# Side-chain swaps in a nanobody against a zinc-binding protein

The starting design is a 118-residue nanobody, and its target is a zinc-binding protein. All structures and outcomes here are computed rather than measured, so real binding may differ.

Target sequence: MMSIGILPCQGSSNTGMMTNKVTLNKVDGKEFKTVCALGLPLGIEGIIKNAKSNEGFVALNGCPIKCASKALLSVGIDDFKEITVTDLGIQKNGNMKDETGIEKLSDKLDEVVESLRKIQ

Starting nanobody: QVQLVESGGGLVQPGGSLRLSCAASGFIFSRIFMNWYRQVPGQGLEWVTSILDSGITNYADSVKGRFTVSRDNPKSTVSLQMNSLKPEDTGVYYCMAFDFYSDEPPHWGQGTQVTVSS

Structure prediction before any mutation:
Amino acid sequence: MMSIGILPCQGSSNTGMMTNKVTLNKVDGKEFKTVCALGLPLGIEGIIKNAKSNEGFVALNGCPIKCASKALLSVGIDDFKEITVTDLGIQKNGNMKDETGIEKLSDKLDEVVESLRKIQ
Amino acid sequence: QVQLVESGGGLVQPGGSLRLSCAASGFIFSRIFMNWYRQVPGQGLEWVTSILDSGITNYADSVKGRFTVSRDNPKSTVSLQMNSLKPEDTGVYYCMAFDFYSDEPPHWGQGTQVTVSS
């Protein structure tokens, strides 16, 4: 069974928080696992080793700075799928409880992980 | 505009050493993550090492303990000291950089050849 690491954005905006919410609903500890985006650029060996045990990756970025994608790149993980919430037409604001567009993000995540499963 | 130029490649025997350099221009160098990749014949690009703007380093398992990456921010350079070289280290070595605060894609150098052969 292929394991897919999902990296949510660590930001406190609506778009950042939505990446965490959809990740929480998707992970099962078997096929879909969360990866700590913060520990990667900090060089935390155990977190890096655990991240690299996955066979596929999805970076969920809350904005065009793409912190989750950059975290993967900082430890040499460069083959990953990338979703940036603002590319889906969802406007960034400071209201962490604003879930406008979350279904669109959830649907995009499902589409992307299905594409990774078909590459076998 | 922005530019990365690698140097220091060459032919060495197994067990030998080389020091690669990557000169960066057009960047705010204190903001960039610098990386070394290599193109092994018949394979895609393989990540070798990263050095973050903070100076934190990460290494691929295949080079850990043999390779040391360092940066010199005043000179806008990153160096890769390669010791105990093996034939499987043969390839074209590229530096790659991205600015953590920018939405621009990573920038790549032109590469420098490293050949480890008796």

Residues are numbered sequentially along each chain, not by an antibody scheme. The nanobody sits across the target helix that carries Lys70, Leu73 and Ser74. In its CDR3 loop, Phe98 rests against target Lys70 and Leu73, Phe100 against Lys70, and Asp103 against Pro64, while the backbones of Asp99, Phe100 and Ser102 hydrogen-bond to Lys70.

Phe33 of CDR1 leans on target Ser74, whose backbone forms a hydrogen bond with Ser50 of CDR2. Also in CDR2, Leu52 and Ile56 meet target Pro41 and Leu42, respectively. From the framework, Trp47 covers target Val75 and Gly76, and Tyr37 hydrogen-bonds to target Asp78.

1. With S50P, predicted binding is weaker than for the starting design. Proline lacks the hydroxyl that lets binder Ser50 bond to the backbone of target Ser74, and it may also strain the nanobody's own strand. The variant cannot be placed reliably on the target, so both explanations are inferences.

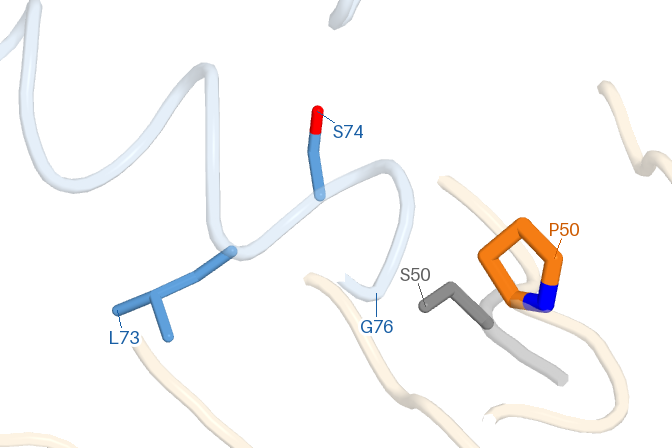
S50P near target Leu73, Ser74 and Gly76, with the old side chain in gray, the new one in orange and target residues in blue. These views use one predicted model apiece and draw its polar contacts as dashes; the text follows the consensus of the predictions, so the two can differ.

2. N58P is predicted to be harmful. Binder Asn58 only grazes target Leu40, Gly43, Ile48, Ser74 and Val75, yet with proline the binding arrangement becomes uncertain. With so little direct contact to lose, a distorted backbone at the end of CDR2 is a plausible cause.

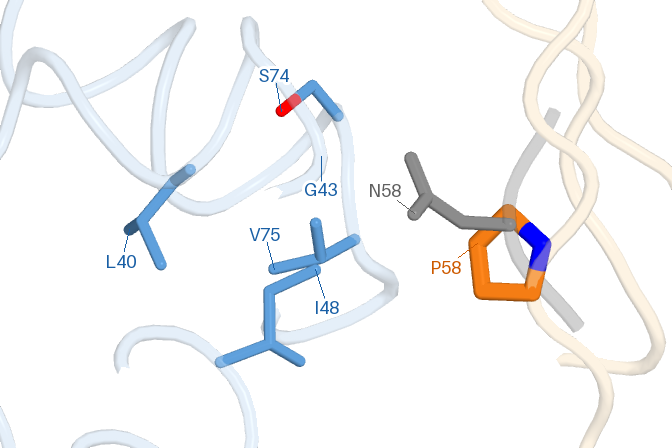
N58P with target Leu40, Gly43, Ile48, Ser74 and Val75.

3. L52D brings a predicted loss. Binder Leu52 lies against the nonpolar ring of target Pro41, and the aspartate variant has no dependable modelled position. A carboxylate here may have to shed water without finding a partner for its charge.

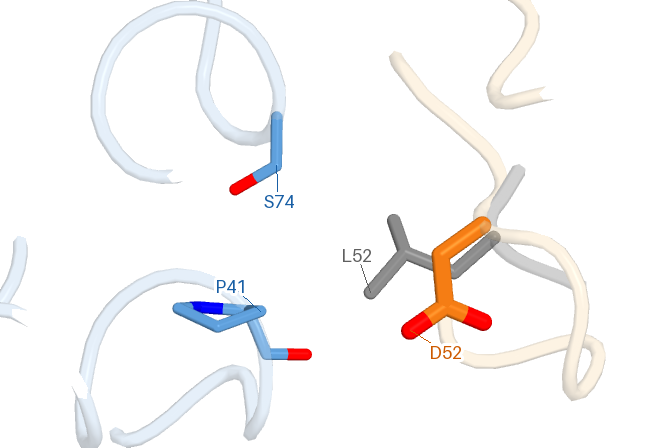
L52D beside target Pro41 and Ser74.

4. S50K is predicted to destabilize the complex. A long, charged side chain replaces the small serine that bonds to the backbone of target Ser74, and how the variant docks is unclear. Since proline also loses here, the site seems to suit a compact hydrogen-bonding residue.

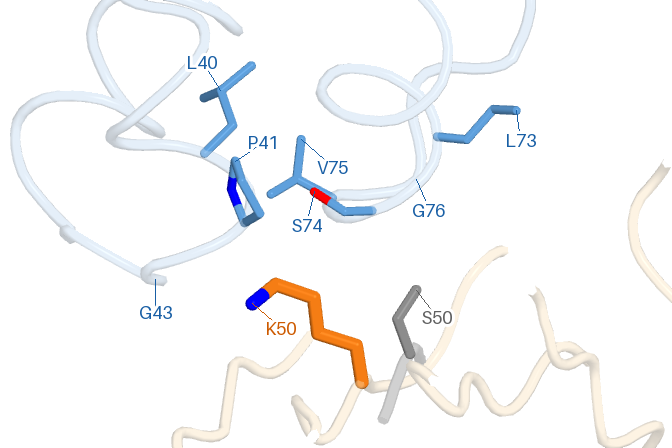
S50K with target Leu40, Pro41, Gly43 and Leu73 through Gly76.

5. F33Y makes predicted binding weaker. Binder Phe33 presses against target Ser74, while the tyrosine version yields no trustworthy placement. The added hydroxyl may lack room or a bonding partner. The starting sequence remains the working design.

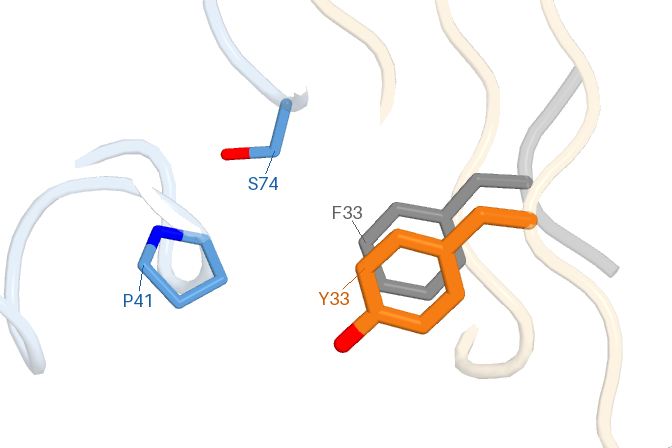
F33Y next to target Pro41 and Ser74.

6. L52S gives a large predicted gain. Leucine sits against target Pro41, whereas serine only brushes it, so added contact is not the explanation. A small, neutral residue may let the neighboring loops settle more comfortably, without the charge that aspartate brings. This variant becomes the working design.

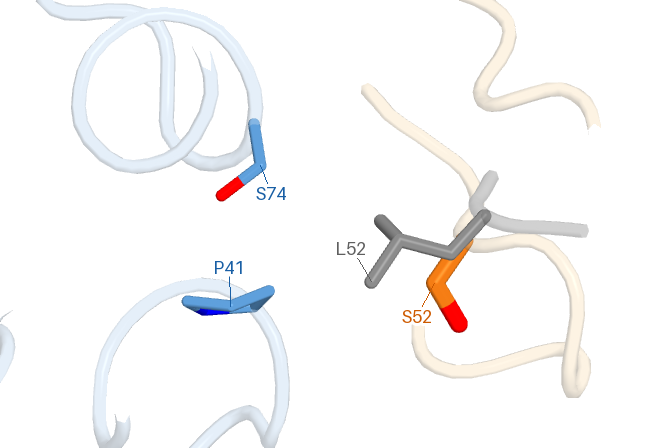
L52S beside target Pro41 and Ser74.

7. With S102D, predicted binding is much stronger. Binder residue 102 hydrogen-bonds through its backbone to target Lys70 both before and after the swap. The new negative charge probably complements that lysine at a distance, though no salt bridge appears. S102D joins L52S in the working design.

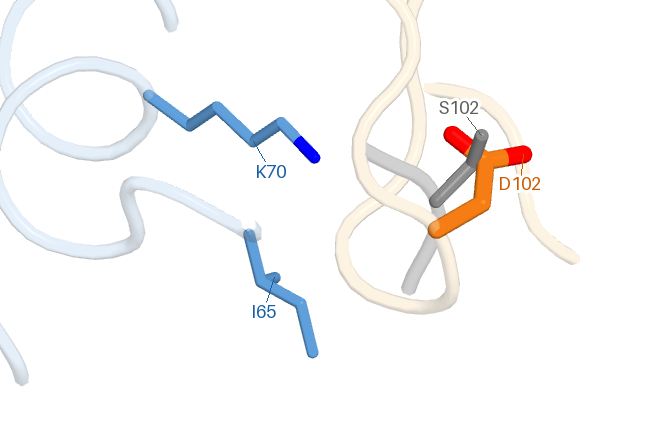
S102D with target Ile65 and Lys70.

8. F98Y is predicted to be very harmful. In the working design, Phe98 lies across target Lys70, Leu73 and Ser74. Tyrosine adds hydrogen bonds to the backbones of Lys70 and Ser74 but gives up the packing against Ser74. Nearby, binder Phe100 gains a backbone hydrogen bond to target Lys70 and loses contact with Ala71. The new bonds apparently do not repay the cost of burying a hydroxyl and disturbing the fit of the rings.

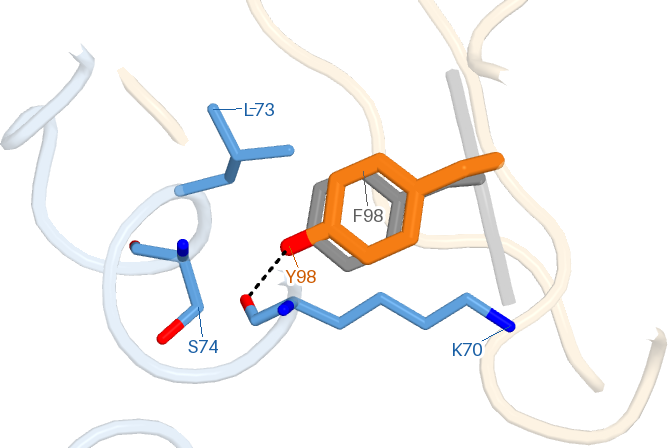
F98Y against target Lys70, Leu73 and Ser74.

9. F33N causes a large predicted loss. Binder Phe33 now contacts both Pro41 and Ser74 of the target, whereas asparagine holds no lasting contact. Binder Phe100 also comes away from target Cys67. This suggests that the ring at position 33 both covers target surface and helps position CDR3.

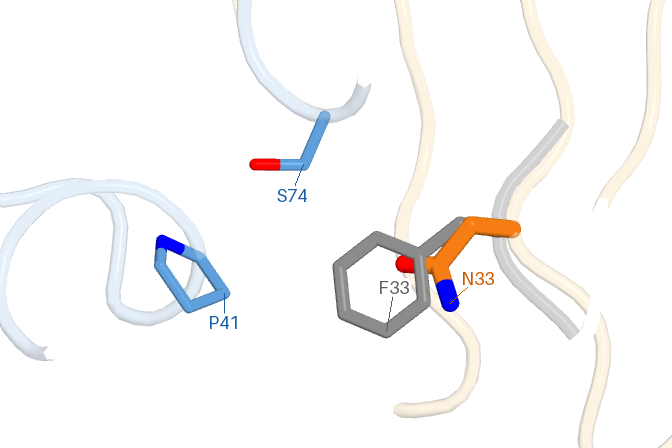
F33N next to target Pro41 and Ser74.

10. D103F is predicted to destabilize the complex greatly. Binder Asp103 touches Pro64 in a target loop, and phenylalanine extends that contact to Ile65. The wider packing does not account for the loss. Removing a negative charge from the loop that surrounds target Lys70 may matter more, or the ring may alter the shape of CDR3.

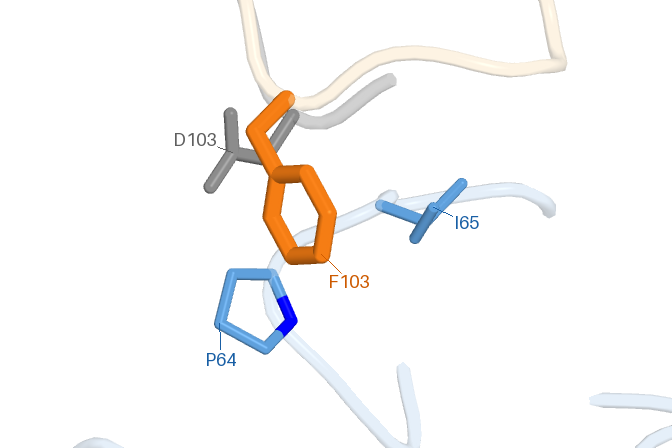
D103F near target Pro64 and Ile65.

11. After F100D, predicted binding is far weaker. Phe100 of the working design nestles among target Pro41, Cys67, Lys70 and Ala71, and with aspartate the nanobody finds no convincing fit. Despite the nearby lysine, this largely nonpolar patch seems to need a hydrophobic side chain more than an opposite charge.

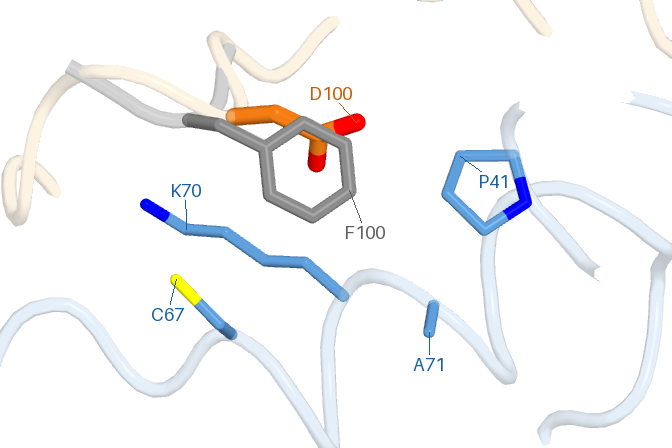
F100D laid onto the earlier design's pose, with target Pro41, Cys67, Lys70 and Ala71.

12. N58K produces a large predicted loss. Binder Asn58 skims target Ile48, Ser74 and Val75. Lysine instead lies against target Gly43 and Ile48, hydrogen-bonds to the Gly43 backbone and forms a salt bridge with Glu45. These contacts look favorable and leave the outcome unexplained, although confining a flexible, charged chain may carry a cost.

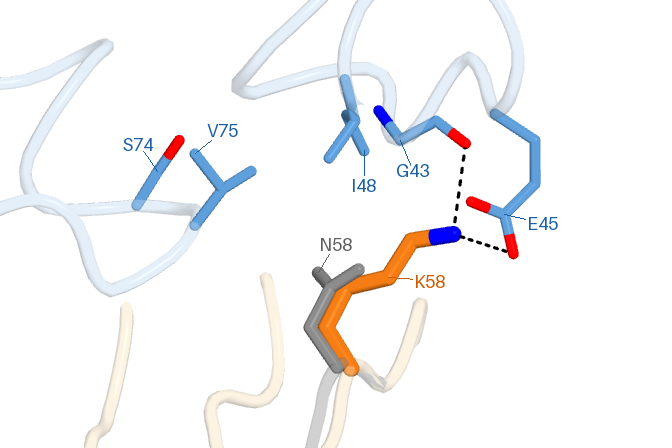
N58K with target Gly43, Glu45, Ile48, Ser74 and Val75.

13. D103Y leaves predicted binding much weaker. Like phenylalanine, tyrosine keeps the aspartate's contact with target Pro64 and adds Ile65. Both rings fare poorly, with or without a hydroxyl, which points to lost charge or added bulk as the likely cause.

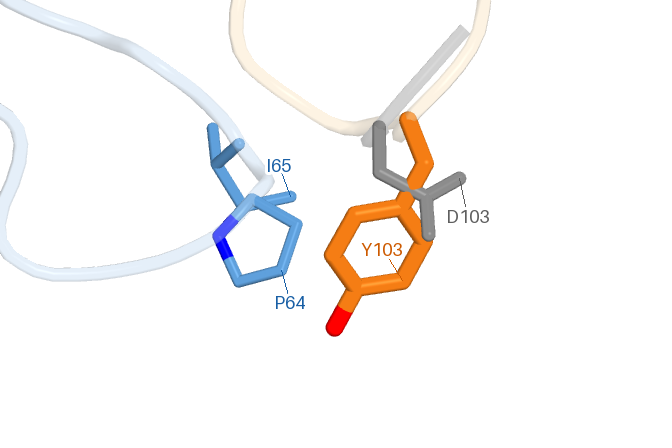
D103Y near target Pro64 and Ile65.

14. D99S is predicted to be helpful. The hydrogen bond from binder residue 99 to target Lys70 uses the backbone and survives the swap, so the contacts do not reveal the reason. Serine may ease repulsion within a loop that also carries Asp102 and Asp103. The working design takes on D99S alongside L52S/S102D.

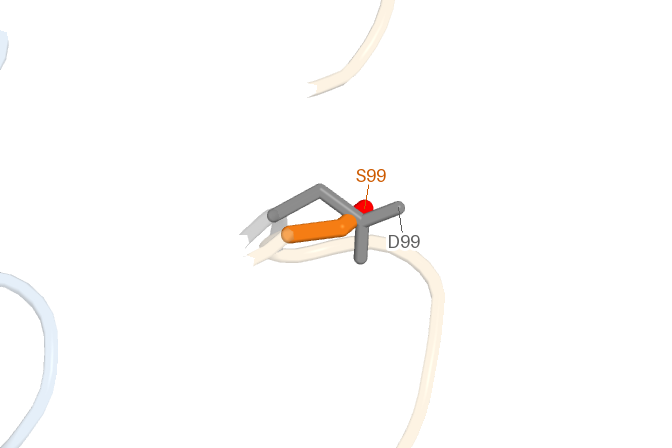
D99S, with no target residue close enough to be drawn.

15. F33W results in a predicted loss. Tryptophan keeps the phenylalanine's contacts with target Pro41 and Ser74, and binder Asp103 gains one with target Ile65, so missing contact is not the cause. Taken with tyrosine and asparagine, the result suggests a site matched to a nonpolar ring of phenylalanine's size.

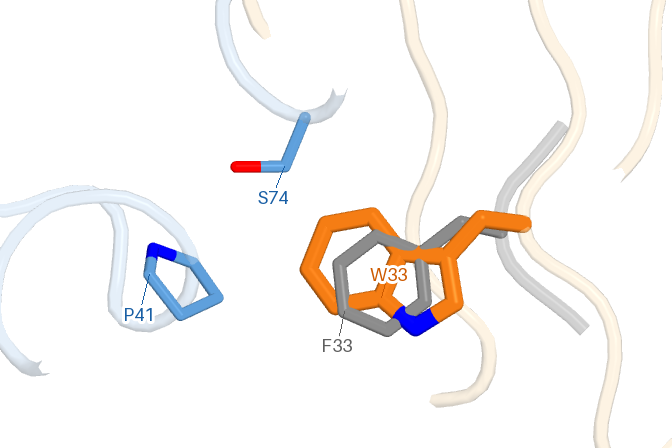
F33W next to target Pro41 and Ser74.

16. I28T is predicted to be harmless, leaving modelled binding about the same. Neither isoleucine nor threonine at this CDR1 position makes persistent contact with the target, which probably explains the tolerance. The working design keeps Ile28.

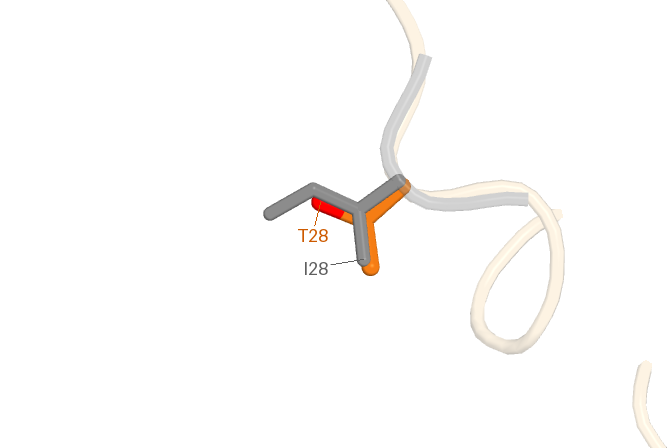
I28T, with no target residue near enough to be shown.

The best design overall is L52S/D99S/S102D. Its interface is confidently modelled, and its predicted binding is much stronger than that of the starting nanobody.

Final sequence: QVQLVESGGGLVQPGGSLRLSCAASGFIFSRIFMNWYRQVPGQGLEWVTSISDSGITNYADSVKGRFTVSRDNPKSTVSLQMNSLKPEDTGVYYCMAFSFYDDEPPHWGQGTQVTVSS

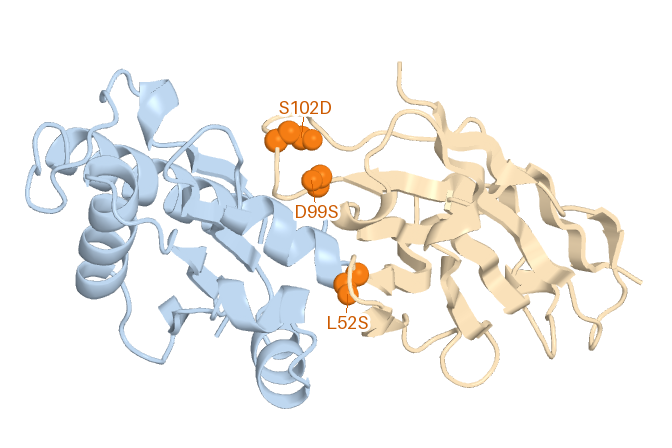
The whole final complex, with the target in pale blue, the binder in pale orange and the side chains that differ from the start as orange spheres.

Against this target, the predictions favor a core of three binder phenylalanines: Phe33 on target Pro41 and Ser74, Phe98 on Lys70, Leu73 and Ser74, and Phe100 on Pro41, Cys67 and Lys70. Beside them, they favor a small hydrogen-bonding serine at binder position 50, a small neutral residue at 52 and the original asparagine at 58. Around target Lys70, which CDR3 holds through backbone hydrogen bonds, the placement of charge appears to matter: aspartate is preferred at binder positions 102 and 103, but serine at 99. Binder Tyr37, Trp47 and Ile56 complete the interface, though no variant tests them.

The predictions disfavor making the core rings more polar, enlarging Phe33, or trading a ring for a short polar side chain. They also argue against proline or lysine at binder positions 50 and 58, aspartate at 52, and aromatic bulk at 103. Extra contacts alone are a poor guide on this surface, since several swaps that add them weaken predicted binding, while the favored swaps add none of their own.